The target is 2-oxo-4-hydroxy-4-carboxy-5-ureidoimidazoline decarboxylase from Actinomycetes.

Target sequence: MAQLTPDPDDSALTWLNNADAETARDAVLRCCSAPSWADAVTKGRPYRSLDDLLNTSDDAMSDLTEDDIEQAIAGHPRIGDNTGGGSWSRQEQSGTANASDAVRAELASGNTAYEERFGRVFLICATGLSAEQLLARLHARLGNDAETERAVVREELRKINRLRLERLVLRS

Starting binder sequence: PPPFALRDDDDDDEEEEEERDENLLRAYERLKRAREKRKRRLENGPDPDEEEIRFLRRLIRAIRRFMARLRRRIRRRRRR

Computed backbone of the complex, before any changes:
């Protein structure tokens, strides 16, 4: 009796837990291209729940070096760019689809300014944000000093990694 | 957590949009004041960093542009 219909995340989590290490690592690397993060998440198997997986991801983030963070960022397209990136990037940026030409131009200009100032692509967890909200975040972050901005980047990457791991496990 | 400028209340699309615009305007106002203060501090200090002052000037201008956009949108909603 006590058998419940498996929760979808239980079924996909079972796949992740039982995949060979190379296959699991490749899937995890698609979420975030930092090898040390992907290794930690792969080694943390088996996961008892989605929350276990996500907490392990958060813990692995704390050990990343700045080089690891740069490797993670290299896998991300520019915000507001209609080209590049996979379906996950497009879904994450869906709030920009109806942006006015003026807002899109400001996002492009801001991306360029950010890259000039910080030496890397502007990274933000865009899910649920309108184009104007993204632009407000970009404007706020453009004025950060380098140390403050590094901390913000780590937090945004943490949120992105959690979202992508959720998608990996909860695939429909 | 949601963006810092948003409230977690979306039961009414019109009310949500108004709250979003007002939250964004408040966030921009705080940001503008902080960047103006930073710029003045650099301008008045010894050996001013001209590149940073120019950057802050451009950023403040962009912020003002979007504040004006938000104010116009809020005013249009308030007219009947």
């Amino acid at each position: 009796m006590a058998q419940l219909t498996p929760d979808p995340d239980d079924s996909a989590l079972t796949w992740l837990n039982n995949a060979d290490a190379e296959t699991a690592r490749d899937a995890v690397l698609r979420c975030c291209s930092a090898p040390s993060w992907a290794d930690a998440v792969t080694k943390g198997r088996p996961y008892r729940s989605l929350d276990d997986l996500l907490n392990t991801s958060d813990d692995a983030m704390s050990d990343l070096t700045e080089d690891d963070i740069e490797q993670a960022i290299a896998g991300h397209p520019r915000i507001g760019d209609n080209t590049g990136g996979g379906s996950w990037s497009r879904q994450e940026q869906s709030g920009t689809a109806n942006a006015s030409d003026a807002v899109r131009a400001e996002l492009a200009s801001g991306n360029t300014a950010y890259e000039e100032r910080f030496g890397r692509v502007f990274l933000i967890c865009a899910t649920g944000l309108s184009a104007e909200q993204l632009l407000a975040r970009l404007h706020a972050r453009l004025g950060n000093d380098a140390e403050t901005e590094r901390a913000v980047v780590r937090e945004e990457l943490r949120k992105i990694n959690r979202l992508r791991l959720e998608r990996l496990v909860l695939r429909s | 957590p949601p963006p810092f400028a948003l409230r977690d209340d979306d039961d009414d699309d019109e009310e949500e949009e108004e709250e979003r615009d007002e939250n964004l305007l408040r966030a921009y106002e705080r940001l503008k004041r902080a960047r103006e203060k930073r710029k003045r501090r650099l301008e008045n200090g010894p050996d001013p960093d001209e590149e940073e002052i120019r950057f802050l000037r451009r950023l403040i201008r962009a912020i003002r542009r979007f504040m004006a956009r938000l104010r116009r949108r809020i005013r249009r909603r308030r007219r009947r």

All structures and binding outcomes here come from computed predictions, not measurements.

## Candidate 1: L59H and R73L

The binder's Leu59 rests against target His139 and Leu142, and its Arg73 forms a salt bridge with target Glu132. With L59H and R73L, the binder is predicted to bind far less avidly, so the starting design remains the parent sequence. No reliable binding arrangement emerges. Losing either the hydrophobic contact or the charge pair could be responsible.

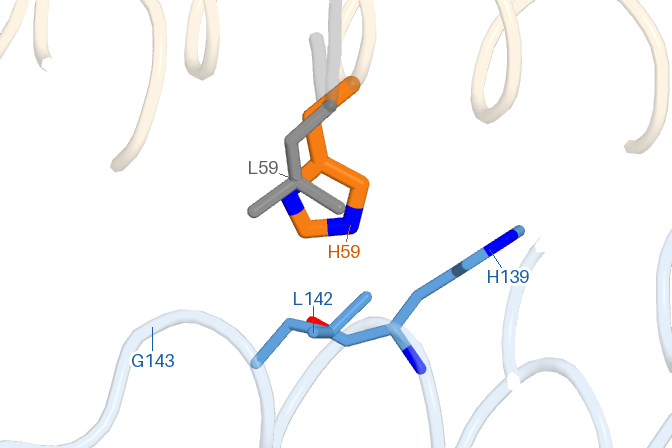
L59H beside target His139, Leu142 and Gly143, with the old side chain gray, the new one orange and target residues blue. These views use one predicted model apiece and draw its polar contacts as dashes; the description keeps to bonds found in a majority of the models.

## Candidate 2: R35H

Arg35, in the binder's first helix, hydrogen-bonds to the backbone of target Ala140 and touches Gly143. The R35H variant is expected to bind more avidly and becomes the parent sequence. Histidine bonds to the backbone of target His139 instead, which may suit a shorter side chain. The gain comes despite binder Asp21 and Arg38 now lying near like charges, target Glu132 and Arg117 respectively.

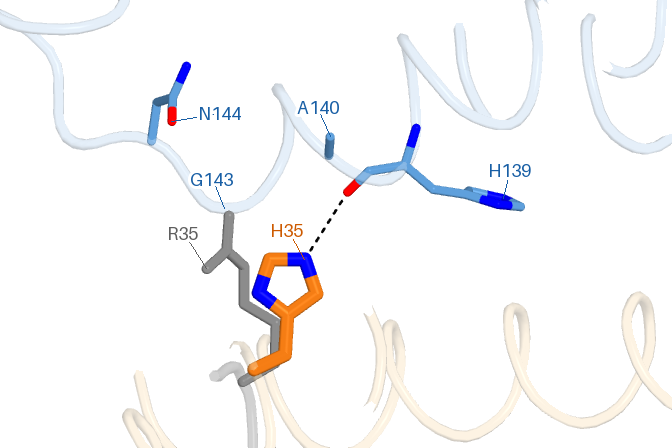
R35H with target His139, Ala140, Gly143 and Asn144.

## Candidate 3: L31K, E52I and I63M

Binder Leu31 contacts target His139 and Ala140, binder Glu52 pairs with target Arg117, and binder Ile63 also meets His139. Carrying these swaps, the binder is greatly impaired in predicted binding, and all are dropped. It cannot be placed with confidence. A charge in a hydrophobic contact and a broken salt bridge are both plausible causes.

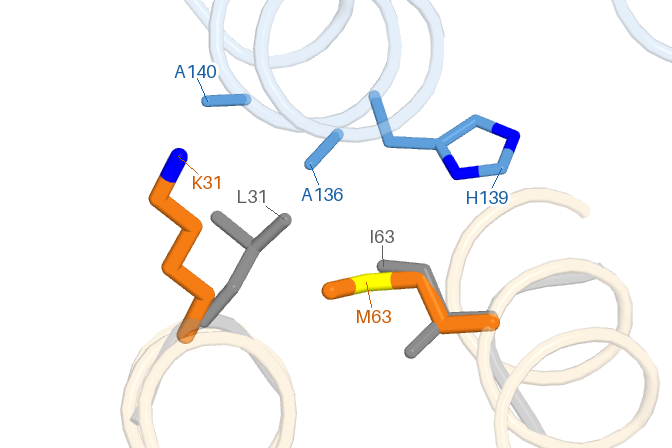
L31K and I63M laid onto the parent's pose, near target Ala136, His139 and Ala140.

## Candidate 4: Y28F, L70V and R73A

Binder Tyr28 lies against target Ala136 and His139, hydrogen-bonding to both. Binder Leu70 grazes target Glu132, the partner of binder Arg73. With these swaps, modelled binding is about as before, and the parent sequence stays. Phe28 touches target Leu135, Ala136 and His139, while Val70 and Ala73 make no lasting contact. New packing, including binder Phe66 against target Ala102 and Val103, may offset the lost polar bonds.

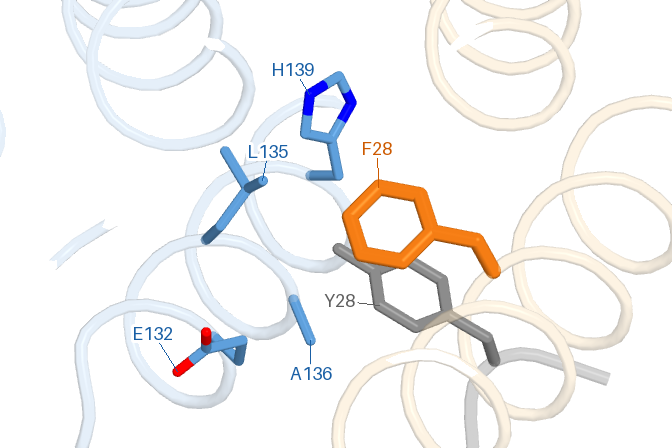
Y28F with target Glu132, Leu135, Ala136 and His139.

## Candidate 5: R65M and F66L

In the binder's second helix, Arg65 forms a salt bridge with target Glu106, and Phe66 leans on target Glu132 and Leu135. The variant is predicted to bind far less avidly than the parent sequence and is discarded. No dependable complex results. Losing the salt bridge may matter, but neither swap is tested alone.

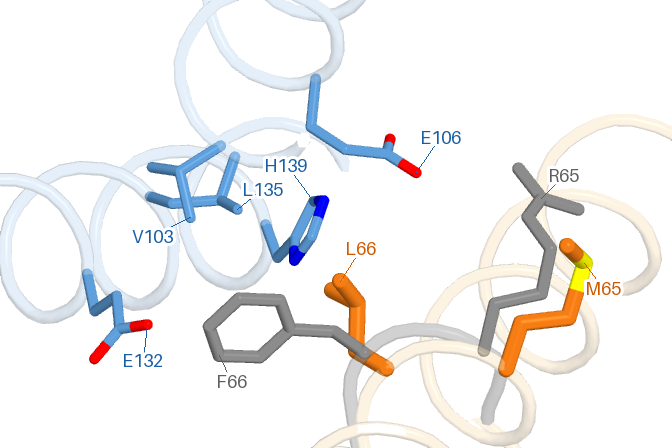
R65M and F66L laid onto the parent's pose, near target Glu106, Glu132 and Leu135.

## Candidate 6: A27E

Ala27, in the binder's first helix, has no consistent target contact. Carrying A27E, the binder is improved in computed binding, and the swap is kept. Glutamate finds no steady partner either, so contacts do not explain the gain. Longer-range attraction to target Arg137 is one possibility.

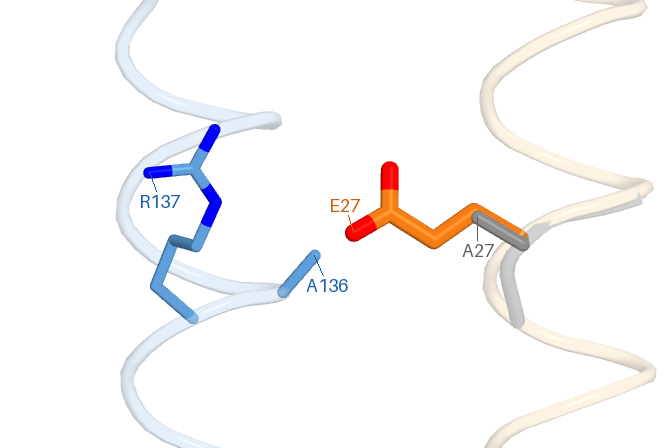
A27E near target Ala136 and Arg137.

## Candidate 7: E27I and F66L

Binder Glu27 has no regular partner, while binder Phe66 meets target Glu132 and Leu135. With E27I and F66L, the binder is expected to bind less avidly, and neither is kept. Ile27 brushes target Ala136, Leu66 contacts target Glu106 and Leu135, and binder Tyr28 loses its hold on target His139. That rearrangement or the missing negative charge could explain the decline.

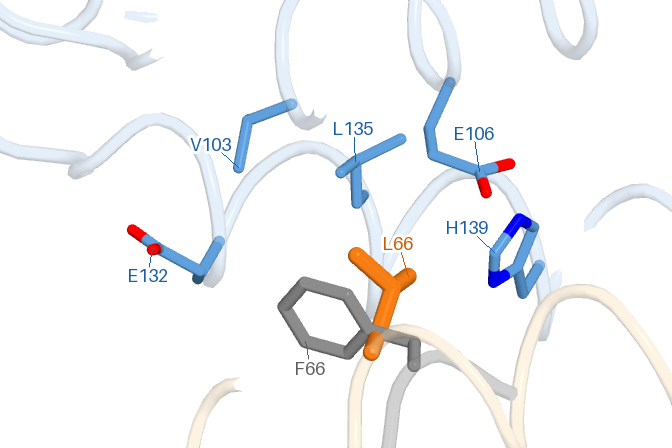
F66L with target Glu106, Glu132, Leu135 and His139.

## Candidate 8: E27P

Binder Glu27 sits within a helix, without steadily touching the target. The E27P variant is predicted to bind far less avidly than the parent sequence, which stays. Proline adds no contact. It lacks the backbone amide hydrogen that a helix uses, so it probably distorts this stretch.

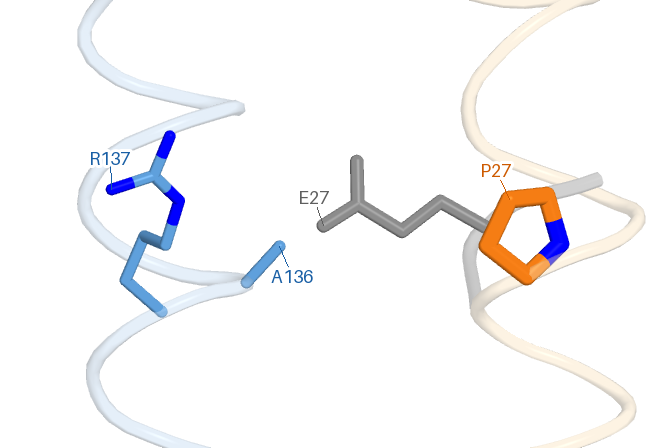
E27P near target Ala136 and Arg137.

## Candidate 9: L24P

Leu24, in the binder's first helix, rests on target Glu132. Carrying L24P, the binder is severely impaired in modelled binding, and the swap is dropped. No convincing placement is found. Lost packing, a disturbed helix or both may be responsible.

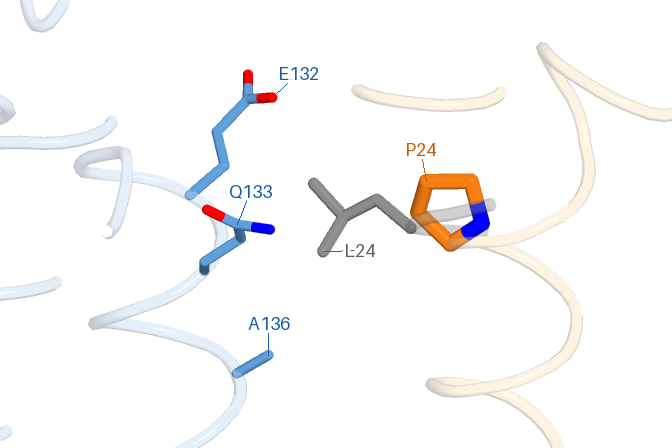
L24P with target Glu132, Gln133 and Ala136.

## Candidate 10: R38D

Binder Arg38 lies near another positive residue, target Arg117. With R38D, the binder is predicted to bind less avidly, so arginine stays. Aspartate removes the apparent repulsion but gains no stable contact. The contacts leave the loss unexplained, though aspartate's poor fit in helices may contribute.

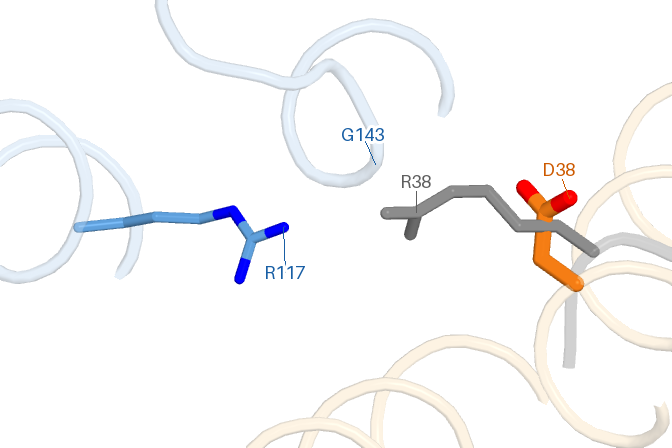
R38D near target Arg117 and Gly143.

## Candidate 11: L59T

Leu59, in the binder's second helix, nestles against target His139 and Leu142. The L59T variant is expected to bind far less avidly than the parent sequence and is discarded. Its position on the target becomes uncertain. Threonine is shorter and more polar, so this site probably needs leucine's hydrophobic reach, consistent with candidate 1.

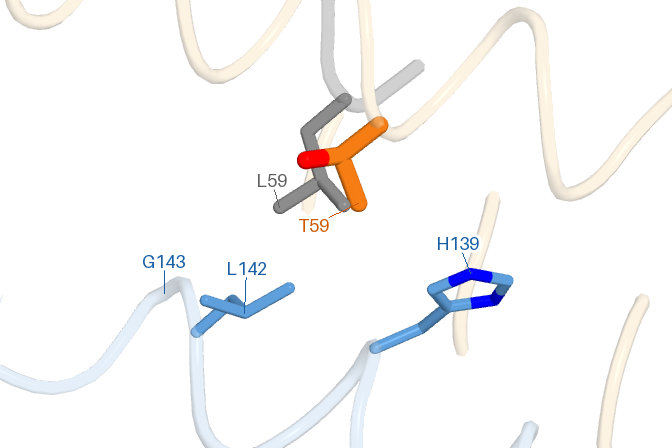
L59T with target His139, Leu142 and Gly143.

## Candidate 12: E27K, Y28L and R69K

On the binder, Glu27 lacks a steady partner, Tyr28 bonds to target Ala136 and His139, and Arg69 touches target Ala102. Carrying these swaps, the binder is greatly impaired in predicted binding, and none is retained. Leu28 keeps only the Ala136 packing, Lys69 skims Ala102, and Lys27 remains unpaired. Charge reversal near target Arg137 may hurt, but its effect is not isolated.

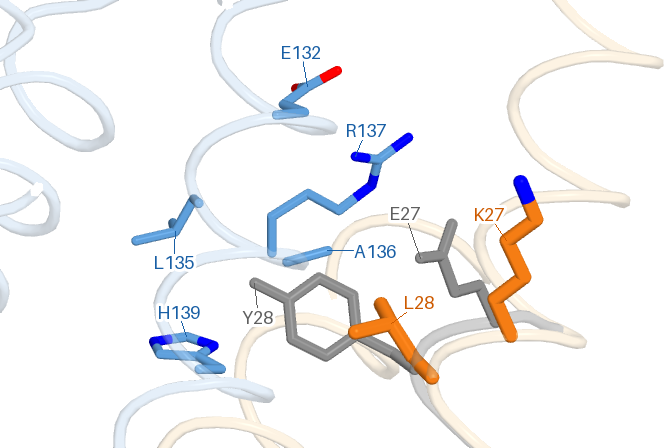
Y28L and E27K with target Ala136, Arg137 and His139.

## Candidate 13: L24A

Binder Leu24 lies against target Glu132. With L24A, the binder is modelled to bind far less avidly, so leucine stays. No trustworthy complex emerges. Because alanine suits helices, the loss points to a need for leucine's bulk, which proline also lacks.

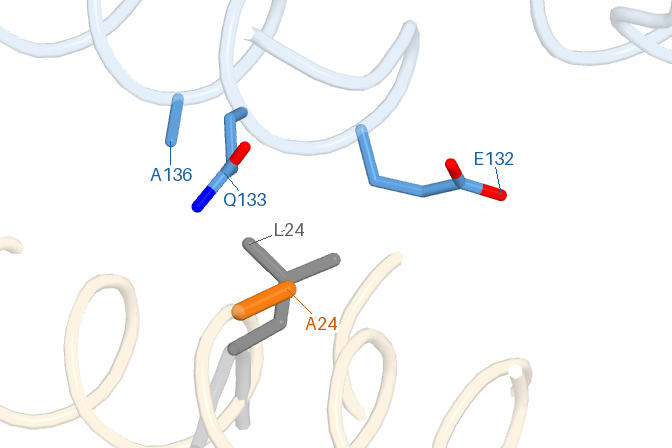
L24A with target Glu132, Gln133 and Ala136.

## Candidate 14: P1Q, D12E and Y28L

Binder Pro1 and Asp12 make no sustained target contact, while binder Tyr28 bonds to target Ala136 and His139. The variant is predicted to bind more avidly and becomes the parent sequence. Gln1 and Glu12 stay off the target. Leu28 touches Ala136, as binder Phe66 now does too. Tyrosine's hydrogen bonds therefore seem dispensable. Candidate 12 shows the same Ala136 contacts, however, so these alone cannot explain the gain.

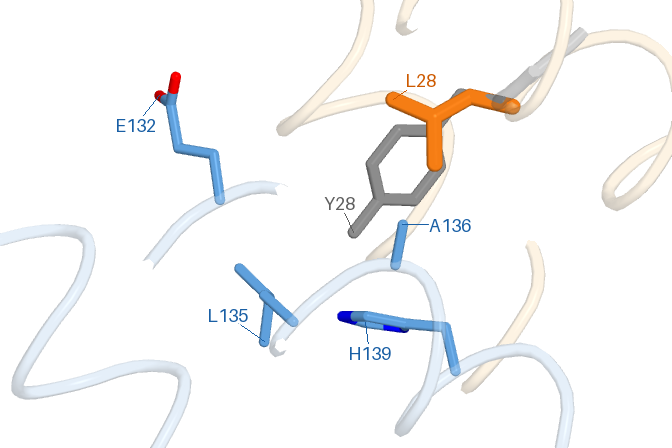
Y28L with target Glu132, Leu135, Ala136 and His139.

## Candidate 15: E27Y, L59T and F66W

On the binder, Glu27 now grazes target Ala136 and Arg137, Leu59 meets target His139 and Leu142, and Phe66 covers target Glu132, Leu135 and Ala136. Carrying these swaps, the binder is severely impaired in computed binding, and all are dropped. It has no reliable placement. L59T could suffice, given candidate 11, though the larger aromatics may also crowd the interface.

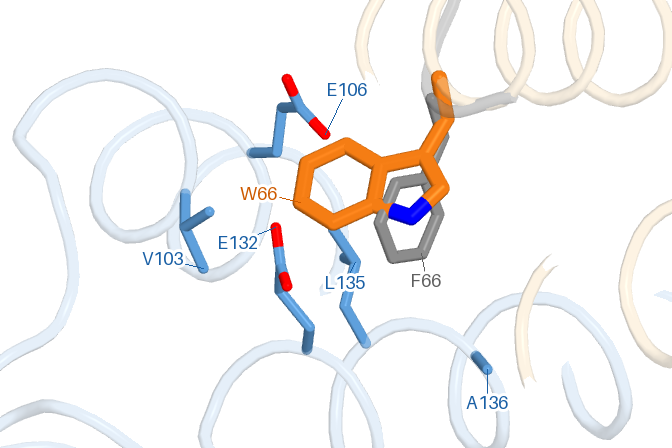
F66W laid onto the parent's pose, near target Glu132, Leu135 and Ala136.

## Candidate 16: H35T

Binder His35 hydrogen-bonds to the backbone of target His139. With H35T, the binder is expected to bind much as before, and the parent sequence stays. Threonine makes no lasting contact, but binder Phe66 gains one with His139, perhaps compensating.

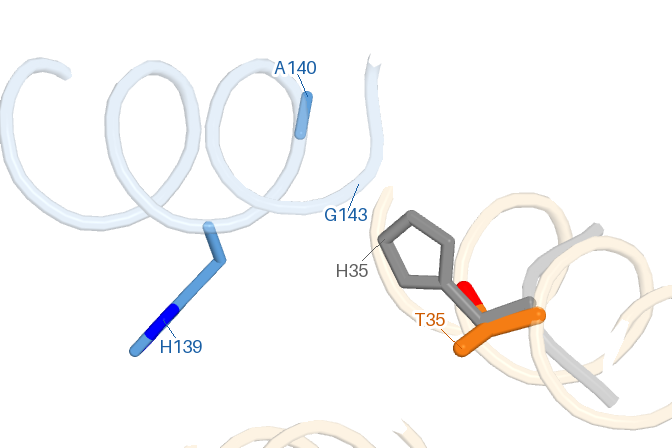
H35T with target His139, Ala140 and Gly143.

## Candidate 17: E29R and F66L

Binder Glu29 has no steady target partner, and binder Phe66 contacts target Glu132, Leu135 and Ala136. The variant is predicted to bind more avidly than the parent sequence, and both swaps are kept. Arg29 remains unpaired, and Leu66 retains phenylalanine's partners. Binder Arg65 replaces binder Arg69 in a salt bridge with target Glu106, while binder Arg69 and Leu70 settle against target Val103 and Glu132 respectively. The smaller leucine may let the helix seat better, but F66L also appears in two losing candidates, so any benefit probably depends on context.

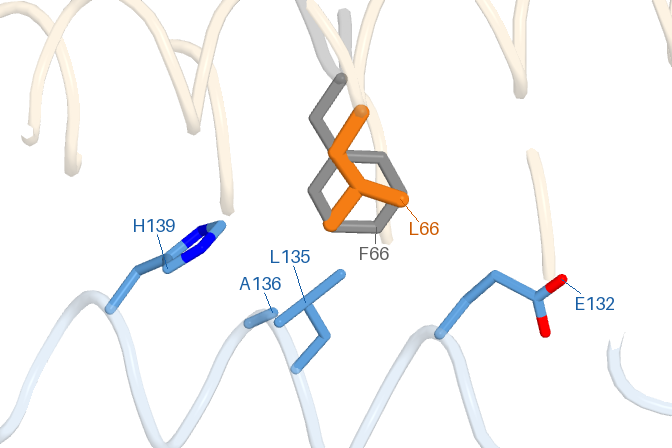
F66L with target Glu132, Leu135, Ala136 and His139.

## Candidate 18: E15A

Glu15, early in the binder's first helix, lies away from the target. Carrying E15A, the binder is essentially unchanged in predicted binding, and the swap is not kept. Alanine makes no contact either, which likely explains the indifference.

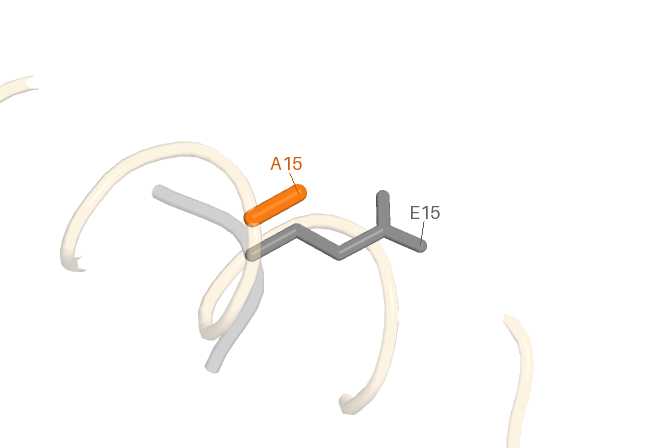
E15A, with no target residue close enough to draw.

## The best design

Candidate 17 is the best overall and is predicted to bind far more avidly than the starting binder. It carries P1Q, D12E, A27E, Y28L, E29R, R35H and F66L.

Final binder sequence: QPPFALRDDDDEDEEEEEERDENLLRELRRLKRAHEKRKRRLENGPDPDEEEIRFLRRLIRAIRRLMARLRRRIRRRRRR

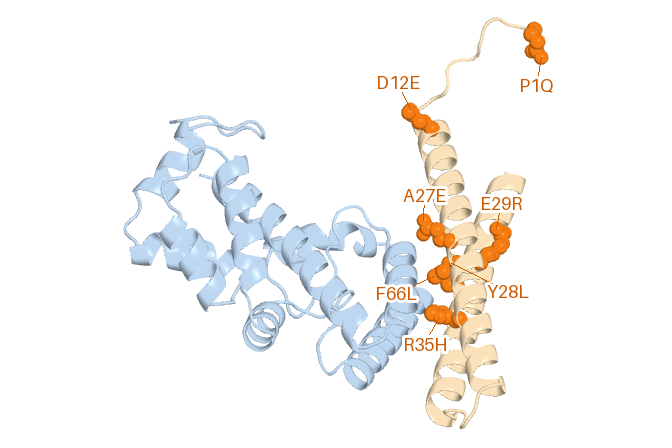
The final complex, with the target pale blue, the binder pale orange and side chains that differ from the start as orange spheres.

## What this target wants

The predictions favor hydrophobic side chains from both binder helices along the target helix from Glu132 to Leu142. Binder Leu24 and Leu59 have the clearest support, since single swaps at either are very costly. Binder Leu28, Leu31, Phe55, Ile63, Leu66 and Leu70 complete that surface, and positions 28 and 66 need not be aromatic in a suitable context.

Around it, the favored design pairs binder Glu52, Arg65 and Arg73 with target Arg117, Glu106 and Glu132 respectively. None of these bridges is tested alone, and the last appears expendable. On the binder, the predictions also prefer glutamate at 27, histidine or threonine at 35, and arginine over aspartate at 38. They disfavor proline in the contacting part of the first helix, a small side chain at 24 and a polar one at 59.